The target is a polymerase beta nucleotidyltransferase domain-containing protein from an unclassified Spirochaetota bacterium. The site is a mostly helical surface that mixes charged, polar and hydrophobic side chains.

Here is the target sequence: MYSDKDFQTIAEMILQIMPMVLKIYLFGSYARGDAKATSDIDIAIISPEAMDRKKKMRFIGDLLNNIGGKGFPVEFIIKSSSDFEDEKTLPTLSKAIANEGRLLWQKNR

The binder is an antibody Fv, which starts as: VH: QVQLQQSGAELMKPGASVKISCKSTGYTYPYGAMEWIKQRPGHGLEWIGEILFQSGYTNYNEKFKGKATFTADTSSNTAYMQLSSLTFEDSAVYYCARNANDDYYYRFAYWGQGTSVTVSS VL: DIVMTQSPSSLSASLGGRVTITCKASQDIGEFLGWYQHRPGKGPRLLIHYADELAPGIPSRFSGGGSGRDYSFNISNLEPEDIATYYCLQRFSGKTFGGGTKLEIK

Here is the predicted structure of the unmutated complex.
Amino acid sequence: MYSDKDFQTIAEMILQIMPMVLKIYLFGSYARGDAKATSDIDIAIISPEAMDRKKKMRFIGDLLNNIGGKGFPVEFIIKSSSDFEDEKTLPTLSKAIANEGRLLWQKNR
Amino acid sequence: QVQLQQSGAELMKPGASVKISCKSTGYTYPYGAMEWIKQRPGHGLEWIGEILFQSGYTNYNEKFKGKATFTADTSSNTAYMQLSSLTFEDSAVYYCARNANDDYYYRFAYWGQGTSVTVSS
Amino acid sequence: DIVMTQSPSSLSASLGGRVTITCKASQDIGEFLGWYQHRPGKGPRLLIHYADELAPGIPSRFSGGGSGRDYSFNISNLEPEDIATYYCLQRFSGKTFGGGTKLEIK
């Protein structure tokens, strides 16, 4: 089972790979409080700008390799701020993140 | 601007330990890694490992486990590397380095000036 | 441990010329490879990220490419400030520098 310290460590690792991000959310079973020993750590990353598929895949691959490769059972999604804001009012994953997600990091402006 | 200031040169005897400091200035965030790199004469650059300032998480090159120990003091923005049980092969210039805070493409963006460690009898 | 074999270990070229440096990884590293310039008296400087992406502020006469295990780095229109040692760095598993290439301008 993973703790708040683990989630803050993961957030700090994400910032080493993607320092431009606006927000990092924990969501899924760990955010709801019903995680099991086999549960993934579900992370949503909110970027300032939309990215094309190639760039998004490079970042996800980098994150999985560098964070997953250290033994954390992470899964990542990356959404632009505009997509997240538009989608969170609809029956989408973004709505679930907005309602149930736990903010791990937010860029101060 | 971001600057990394390392402690001064060290002349050491075999078997001793040395602690090198690296202070970051110009950073406004408590997050980030400090990377440590070794450069021996006639050898290239060798990654020793890293420590994350906020979490204290360490990641060592397997070659340097037991040789190098990292610590960090977030309140002073200072990272430390201790080298134990010094031998002649530990004679090198040691660098600290950090990624850029605001640019995801800048790995090892800022480097310290280097700390020379000389091990001799 | 991933071994990075960088070639050549040194080379000499003329101003305005072009050089190519290669790195071969002991396994597929998924393009998680950077190229760094190390000038005497300064810390290393990132030139290329993700094998082929030019870092911000780096002149376009620097370029990179490759995939899998085989990577290349090119400098065109050589200038005197390009006198340096160049390193590749893999960060797929751990971090491993190539052996370096010392570039001289004649």
């Amino acid at each position: 089972m993973y703790s708040d310290k683990d989630f803050q460590t993961i957030a700090e690792m994400i910032l080493q790979i993607m320092p431009m991000v606006l927000k990092i959310y924990l969501f899924g079973s760990y955010a709801r409080g019903d995680a099991k020993a086999t549960s993934d750590i579900d992370i949503a990353i909110i970027s300032p700008e939309a990215m094309d598929r190639k760039k998004k895949m490079r970042f996800i691959g980098d994150l999985l390799n560098n964070i997953g490769g250290k033994g954390f059972p992470v899964e990542f999604i990356i959404k632009s701020s505009s997509d997240f804001e538009d989608e969170k009012t609809l029956p989408t994953l973004s709505k679930a993140i907005a309602n149930e997600g736990r903010l791990l990091w937010q860029k101060n402006r | 601007q971001v600057q990394l200031q390392q402690s001064g040169a060290e002349l050491m005897k075999p078997g001793a330990s040395v602690k090198i400091s690296c202070k970051s200035t110009g950073y406004t965030y408590p997050y980030g890694a400090m990377e440590w790199i070794k450069q021996r004469p006639g050898h290239g650059l060798e990654w020793i490992g890293e420590i994350l300032f906020q979490s204290g998480y360490t990641n060592y090159n397997e070659k340097f486990k037991g040789k190098a120990t990292f610590t960090a003091d977030t309140s002073s923005n200072t990272a430390y590397m201790q080298l134990s049980s010094l031998t002649f092969e530990d004679s090198a210039v040691y660098y600290c380095a950090r990624n850029a805070n605001d640019d995801y493409y800048y790995r090892f963006a800022y480097w310290g000036q280097g700390t020379s460690v000389t091990v001799s009898s | 441990d991933i071994v990075m074999t960088q070639s050549p270990s040194s080379l000499s070229a003329s101003l305005g010329g072009r050089v190519t440096i290669t790195c071969k990884a002991s396994q597929d590293i998924g393009e998680f490879l950077g190229w760094y310039q190390h000038r005497p008296g300064k810390g290393p400087r990132l030139l290329i990220h993700y094998a082929d992406e030019l870092a911000p502020g780096i002149p376009s006469r620097f370029s990179g490419g490759g995939s899998g295990r085989d990577y290349s780095f090119n400098i065109s229109n050589l200038e005197p400030e390009d006198i340096a040692t160049y390193y590749c760095l893999q960060r797929f598993s751990g971090k491993t520098f190539g052996g370096g290439t010392k570039l001289e301008i004649k």

Every structure and binding outcome here is computed, not measured. Antibody residues are marked HC for heavy chain or LC for light chain, and unmarked residues belong to the target. Numbering runs sequentially along each chain.

At the start, the first two HC loops surround Glu12 with hydrogen bonds, while HC Tyr31, HC Leu52 and HC Tyr57 cover the surface around it. The LC meets another helical stretch, where its charged side chains pair with Arg58 and Asp62.

## Design 1

We begin with LC D52F, and predicted binding is reduced. LC Asp52 forms a salt bridge with Arg58, whereas phenylalanine can only lie against it. Nearby, LC Tyr50 loses its backbone hydrogen bond to Arg58 and its packing against Asp62. A ring seems a poor substitute for negative charge here.

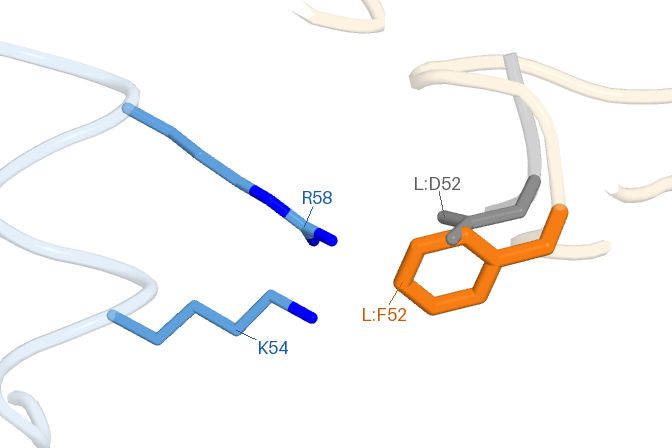
LC D52F beside Lys54 and Arg58, with the old side chain in gray, the new one in orange and target residues in blue. In every panel, a dashed line is a polar contact in that particular model; the discussion ignores those that don't recur across predictions.

## Design 2

Combining HC Y57I, HC D102V and HC R107W gives a design predicted to bind more weakly. HC Tyr57 spans Thr9, Met13 and Lys70, but the smaller isoleucine reaches only Thr9. Tryptophan gives up the bonds that HC Arg107 makes to Asp62 and the Gln16 backbone, while HC position 102 stays peripheral. We cannot assign the loss to any one edit.

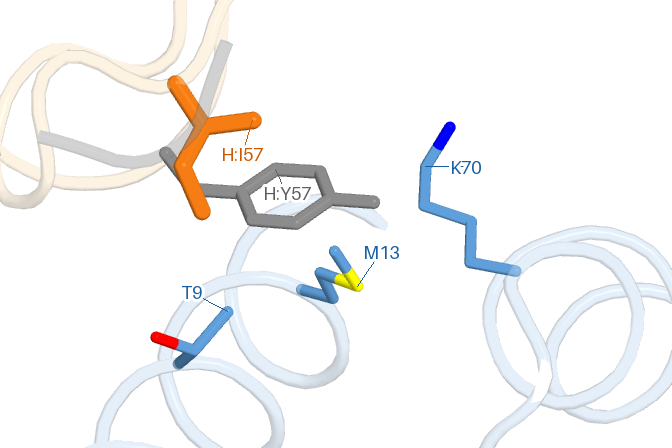
HC Y57I with target residues Thr9, Met13 and Lys70.

## Design 3

With HC L52N, predicted binding is reduced. The leucine rests against Glu12, Met13 and Gln16. Asparagine instead hydrogen bonds to the Leu15 backbone in a shifted pose, and HC Tyr31 no longer lies against Glu12 and Leu15. Leucine's nonpolar bulk probably helps seat these loops.

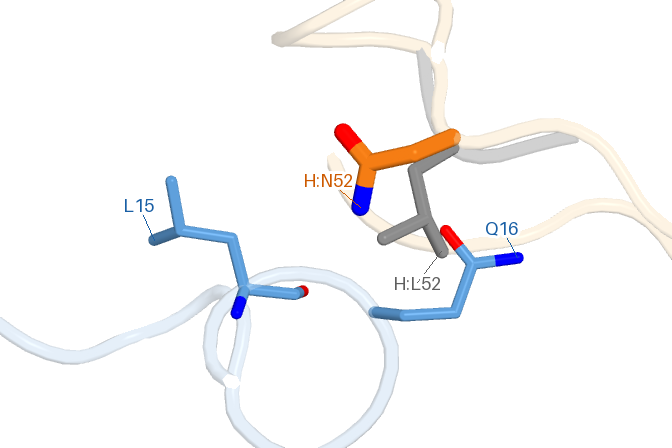
HC L52N near Leu15 and Gln16, with the old binder laid onto the new pose.

## Design 4

Next come HC S55E, HC A100E and HC R107K, and predicted binding is greatly reduced. HC Ser55 touches Thr9 and hydrogen bonds to Glu12. Glutamate does neither, plausibly because the two acids repel. HC Glu100 finds no stable partner, and HC Lys107 keeps arginine's charge without its bridge to Asp62. Any of these could contribute.

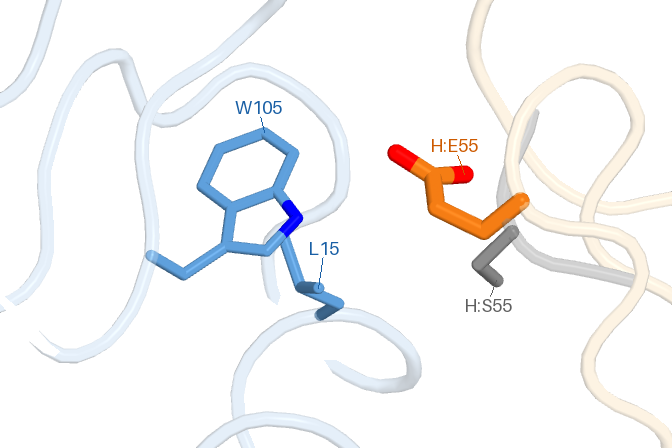
HC S55E near Leu15 and Trp105, with the old binder superimposed on the new pose.

## Design 5

LC D52Q is predicted to bind more weakly. The salt bridge to Arg58 goes, leaving a neutral amide that only grazes Lys54 and Arg58. LC Tyr50 loses the same contacts as in design 1. Polarity alone apparently cannot replace an acid beside this basic patch.

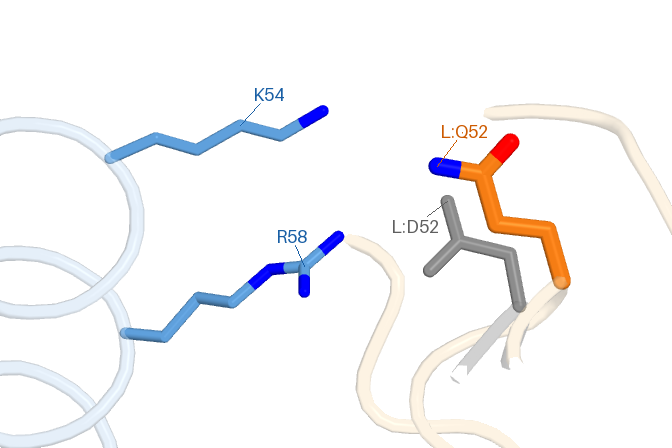
LC D52Q with target residues Lys54 and Arg58.

## Design 6

Together, HC Q54Y, HC Y57Q and LC E53Q sharply reduce predicted binding. The original residues supply, respectively, a backbone hydrogen bond to Glu12, a broad aromatic contact and a salt bridge to Arg58. This design cannot be placed reliably on the target, so we cannot tell which interactions survive.

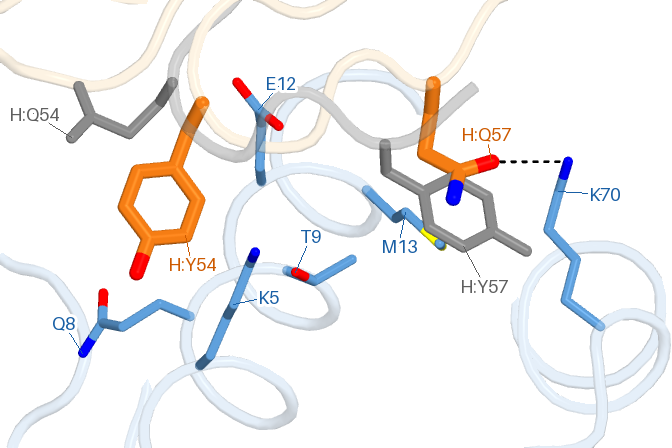
HC Y57Q and HC Q54Y with Lys5, Gln8, Thr9, Glu12, Met13 and Lys70.

## Design 7

HC Q54R leaves predicted binding essentially unchanged. Both residues hydrogen bond to Glu12 through their backbone, which may explain why this side-chain swap matters little. The starting antibody remains the best design so far.

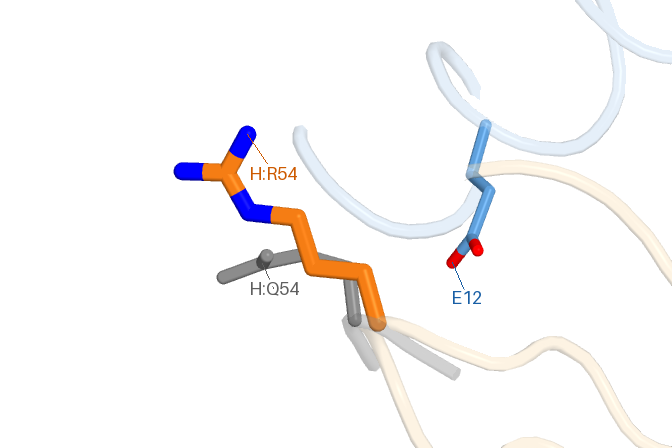
HC Q54R beside the target's Glu12.

## Design 8

A design with HC L52H, LC Y50T and LC F92E is predicted to bind far more weakly. Beforehand, HC Leu52 sits against Glu12, Met13 and Gln16, LC Tyr50 against Arg58, Phe59 and Asp62, and LC Phe92 against Asn65. Disturbing both chains' packing may be too much, but the new pose is too uncertain to show a cause.

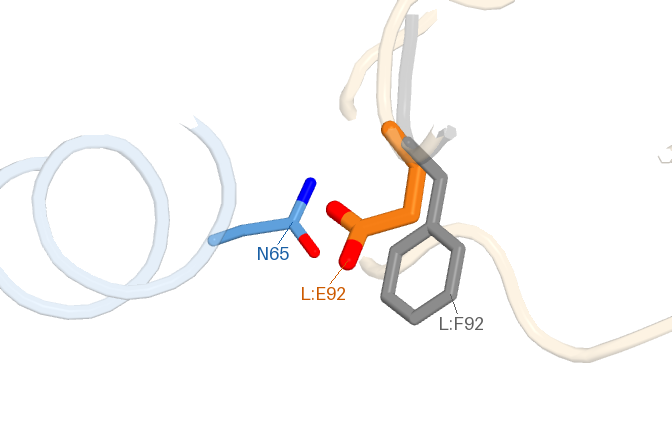
LC F92E near Asn65, with the variant laid onto the earlier design's pose.

## Design 9

With LC F92H, predicted binding is improved. Phenylalanine lies against Asn65 and bonds to it through the backbone, while histidine offers a side-chain hydrogen bond. Elsewhere, HC Glu50 gains a salt bridge to Lys70, and HC Gln54 settles against Glu12. The benefit could be local or could come from those adjustments. This becomes the best design so far.

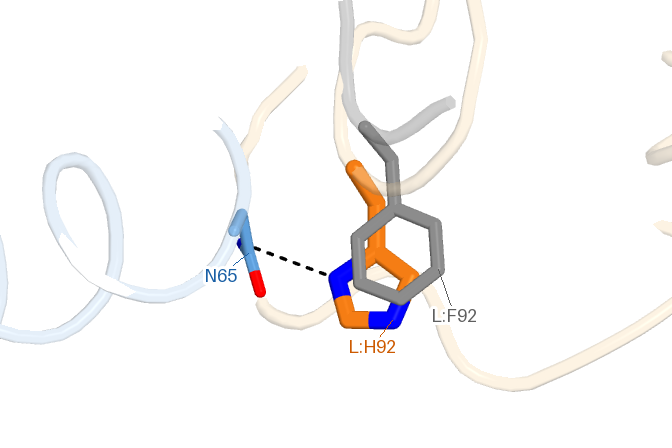
LC F92H beside the target's Asn65.

## Design 10

Adding HC D103Y, LC D52E and LC H92V leaves predicted binding about the same. HC Tyr103 brushes Met20, where aspartate has no steady partner. LC Glu52 preserves the salt bridges that aspartate now makes to Lys54 and Arg58. LC Val92 trades the hydrogen bond with Asn65 for packing. This combination is not carried forward.

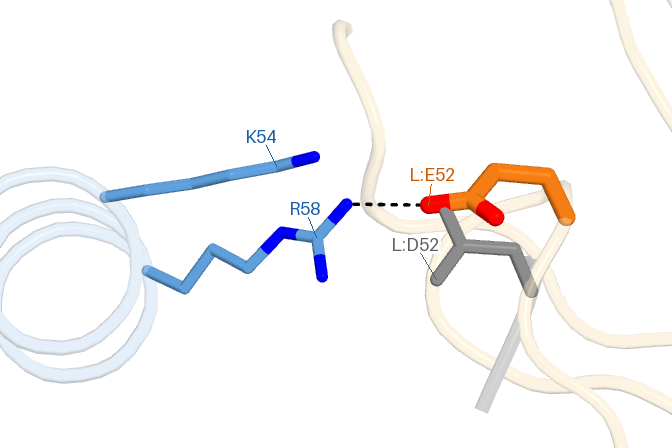
LC D52E with target residues Lys54 and Arg58.

## Design 11

After HC E50R, predicted binding is greatly reduced. HC Glu50 pairs with Lys70, and arginine would bring a positive charge toward that lysine. Repulsion is a reasonable inference, although no trustworthy pose emerges to support it.

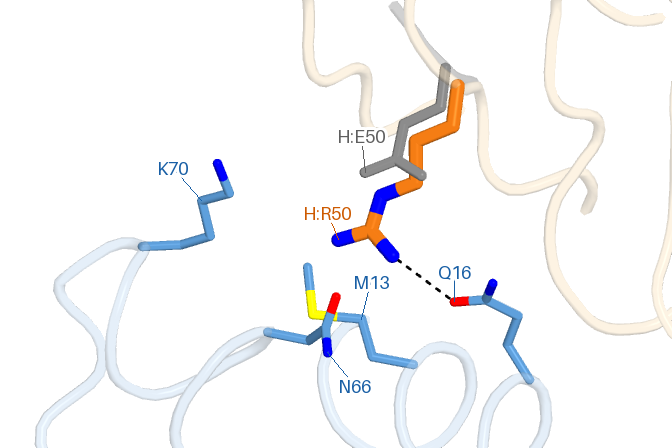
HC E50R with Met13, Gln16, Asn66 and Lys70.

## Design 12

On its own, LC D52E makes no appreciable difference to predicted binding. The longer acid still bridges to Lys54 and Arg58. Taken with the phenylalanine and glutamine results, this suggests that charge matters more than length here. We stay with design 9.

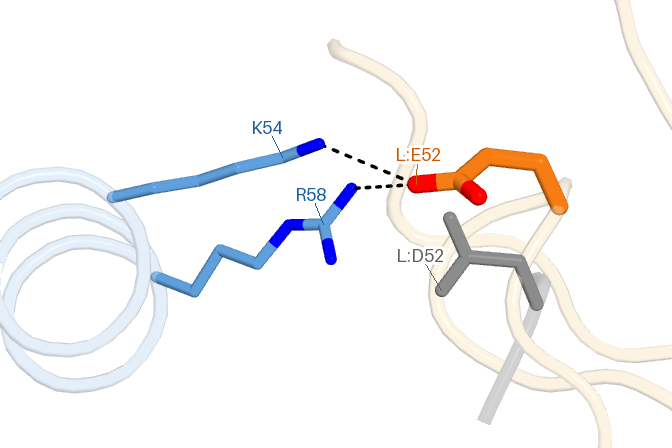
LC D52E beside the target's Lys54 and Arg58.

## Design 13

HC R107G joins LC D52E and LC H92V, and the design is predicted to bind more tightly. Glycine gives up arginine's salt bridge to Asp62, LC Glu52 now only skims Lys54 and Arg58, and LC Val92 packs against Asn65 in place of a hydrogen bond. Contacts also shift in the third HC loop: HC Tyr104 meets Lys55, while HC Tyr105 leaves Pro19 and Met20. HC Tyr29 now rests on Pro19.

Glycine may let that loop settle differently, but it is never tested alone, so the gain belongs to the combination. All three edits carry forward in the best design so far.

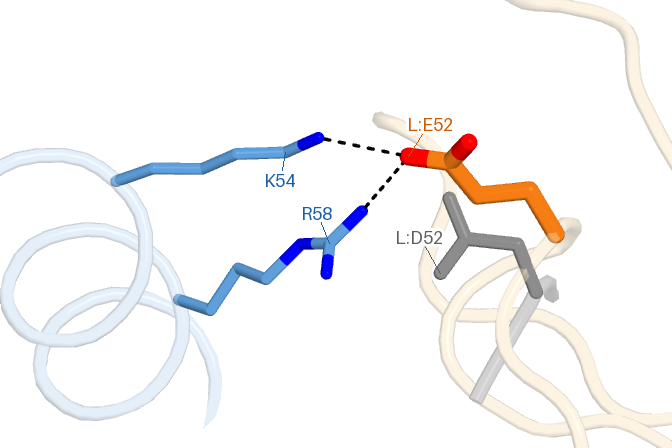
LC D52E shown with Lys54 and Arg58.

## Design 14

Predicted binding is effectively unchanged by HC F108M. Neither hydrophobic side chain makes lasting contact with the target, which fits the lack of effect. The edit is not kept.

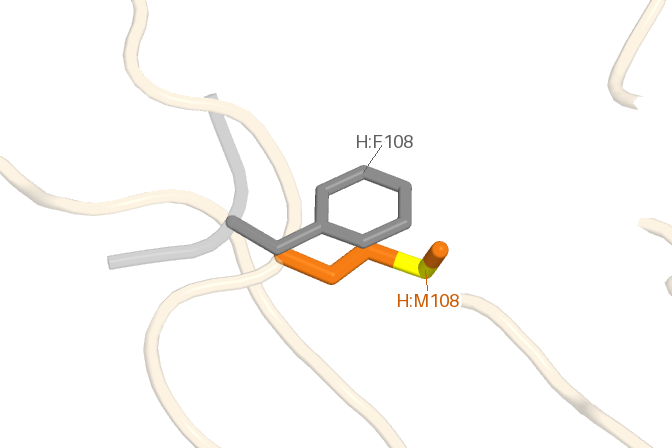
HC F108M, with no target residue close enough to draw.

## Design 15

With HC D103Y, predicted binding stays about level. Aspartate already touches Met20 in this background. Tyrosine keeps that contact, reaches Pro48 and Met51, and hydrogen bonds to the Glu49 backbone. The contacts do not explain why this brings no gain, and aspartate stays.

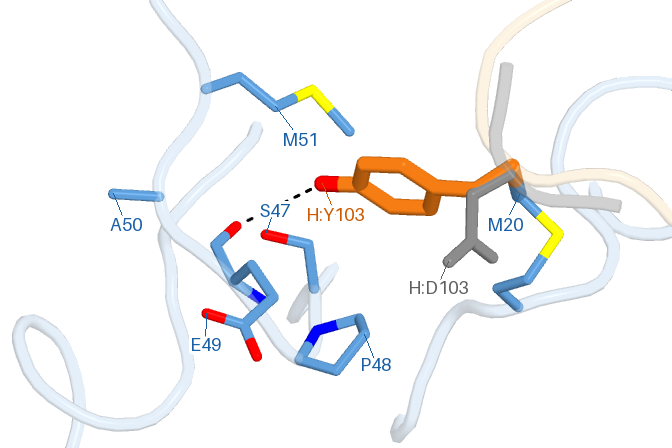
HC D103Y with Met20, Ser47, Pro48, Glu49, Ala50 and Met51.

## Design 16

LC F32L is predicted to bind more weakly. Phenylalanine covers Gly61 and Asp62, whereas leucine contacts Asp62 and Asn65. The salt bridges from LC Glu31 to Arg58 and HC Glu50 to Lys70 disappear, as does LC Val92's packing. A flat ring probably suits the shallow surface that glycine leaves on a helix.

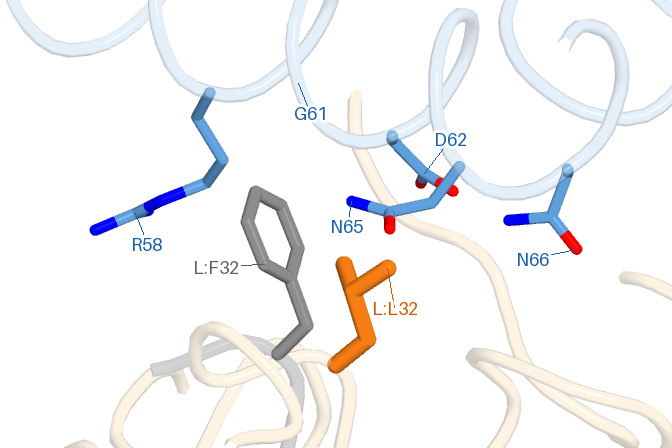
LC F32L with Arg58, Gly61, Asp62, Asn65 and Asn66.

## Design 17

With HC Y31H, HC Y106S and LC V92L, predicted binding is greatly reduced. HC Tyr31 spans Glu12, Leu15 and Trp105, but histidine retains only Leu15. HC Ser106 gains contact with Ile17, and LC Leu92 swaps packing against Asn65 for a backbone hydrogen bond. HC Glu50 and HC Asn59 both let go of Lys70. Lost aromatic coverage may matter, though the edits cannot be separated.

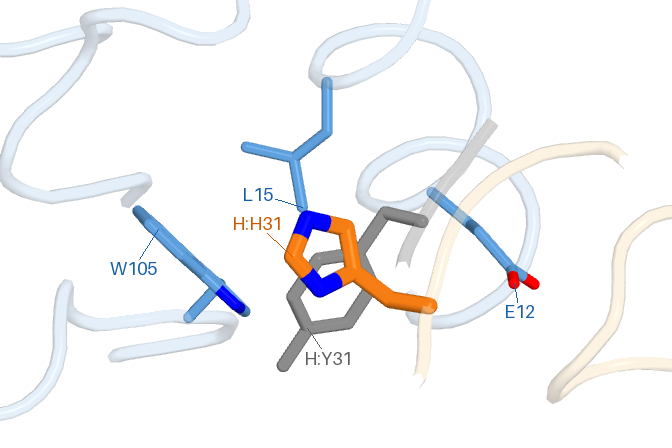
HC Y31H with target residues Glu12, Leu15 and Trp105.

## The resulting antibody

The best design overall is design 13, which is predicted to bind far more tightly than the start. Its net edits are HC R107G, LC D52E and LC F92V, the last reached by way of histidine.

Its sequence is: VH: QVQLQQSGAELMKPGASVKISCKSTGYTYPYGAMEWIKQRPGHGLEWIGEILFQSGYTNYNEKFKGKATFTADTSSNTAYMQLSSLTFEDSAVYYCARNANDDYYYGFAYWGQGTSVTVSS VL: DIVMTQSPSSLSASLGGRVTITCKASQDIGEFLGWYQHRPGKGPRLLIHYAEELAPGIPSRFSGGGSGRDYSFNISNLEPEDIATYYCLQRVSGKTFGGGTKLEIK

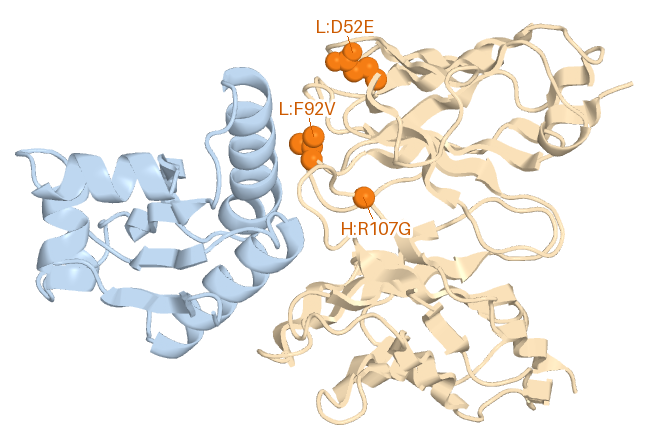
The final complex, with the target in pale blue, the binder in pale orange and side chains that differ from the start as orange spheres.

## What this target wants

Around Glu12, the predictions favor backbone hydrogen bonds from the first two HC loops, with nonpolar bulk at HC Leu52. The best design also keeps the small hydroxyl side chain of HC Ser55 and the broad rings of HC Tyr31 and HC Tyr57, although these are edited only in combinations.

Along the helix from Arg58 to Asn65, they favor an aromatic ring at LC Phe32, with LC Tyr50 alongside. Charges should complement the target: HC Glu50 faces Lys70, LC Arg91 faces Asp62, and acids at LC positions 31, 52 and 53 lie around Arg58. Histidine or valine can serve at LC position 92, and glycine at HC position 107 is favored together with LC Glu52 and LC Val92.

The predictions argue against neutralizing LC position 52, reversing the charge at HC position 50, or replacing HC Leu52 with asparagine or LC Phe32 with leucine. Extra contacts at the rim, like those of HC Tyr103, need not improve predicted binding.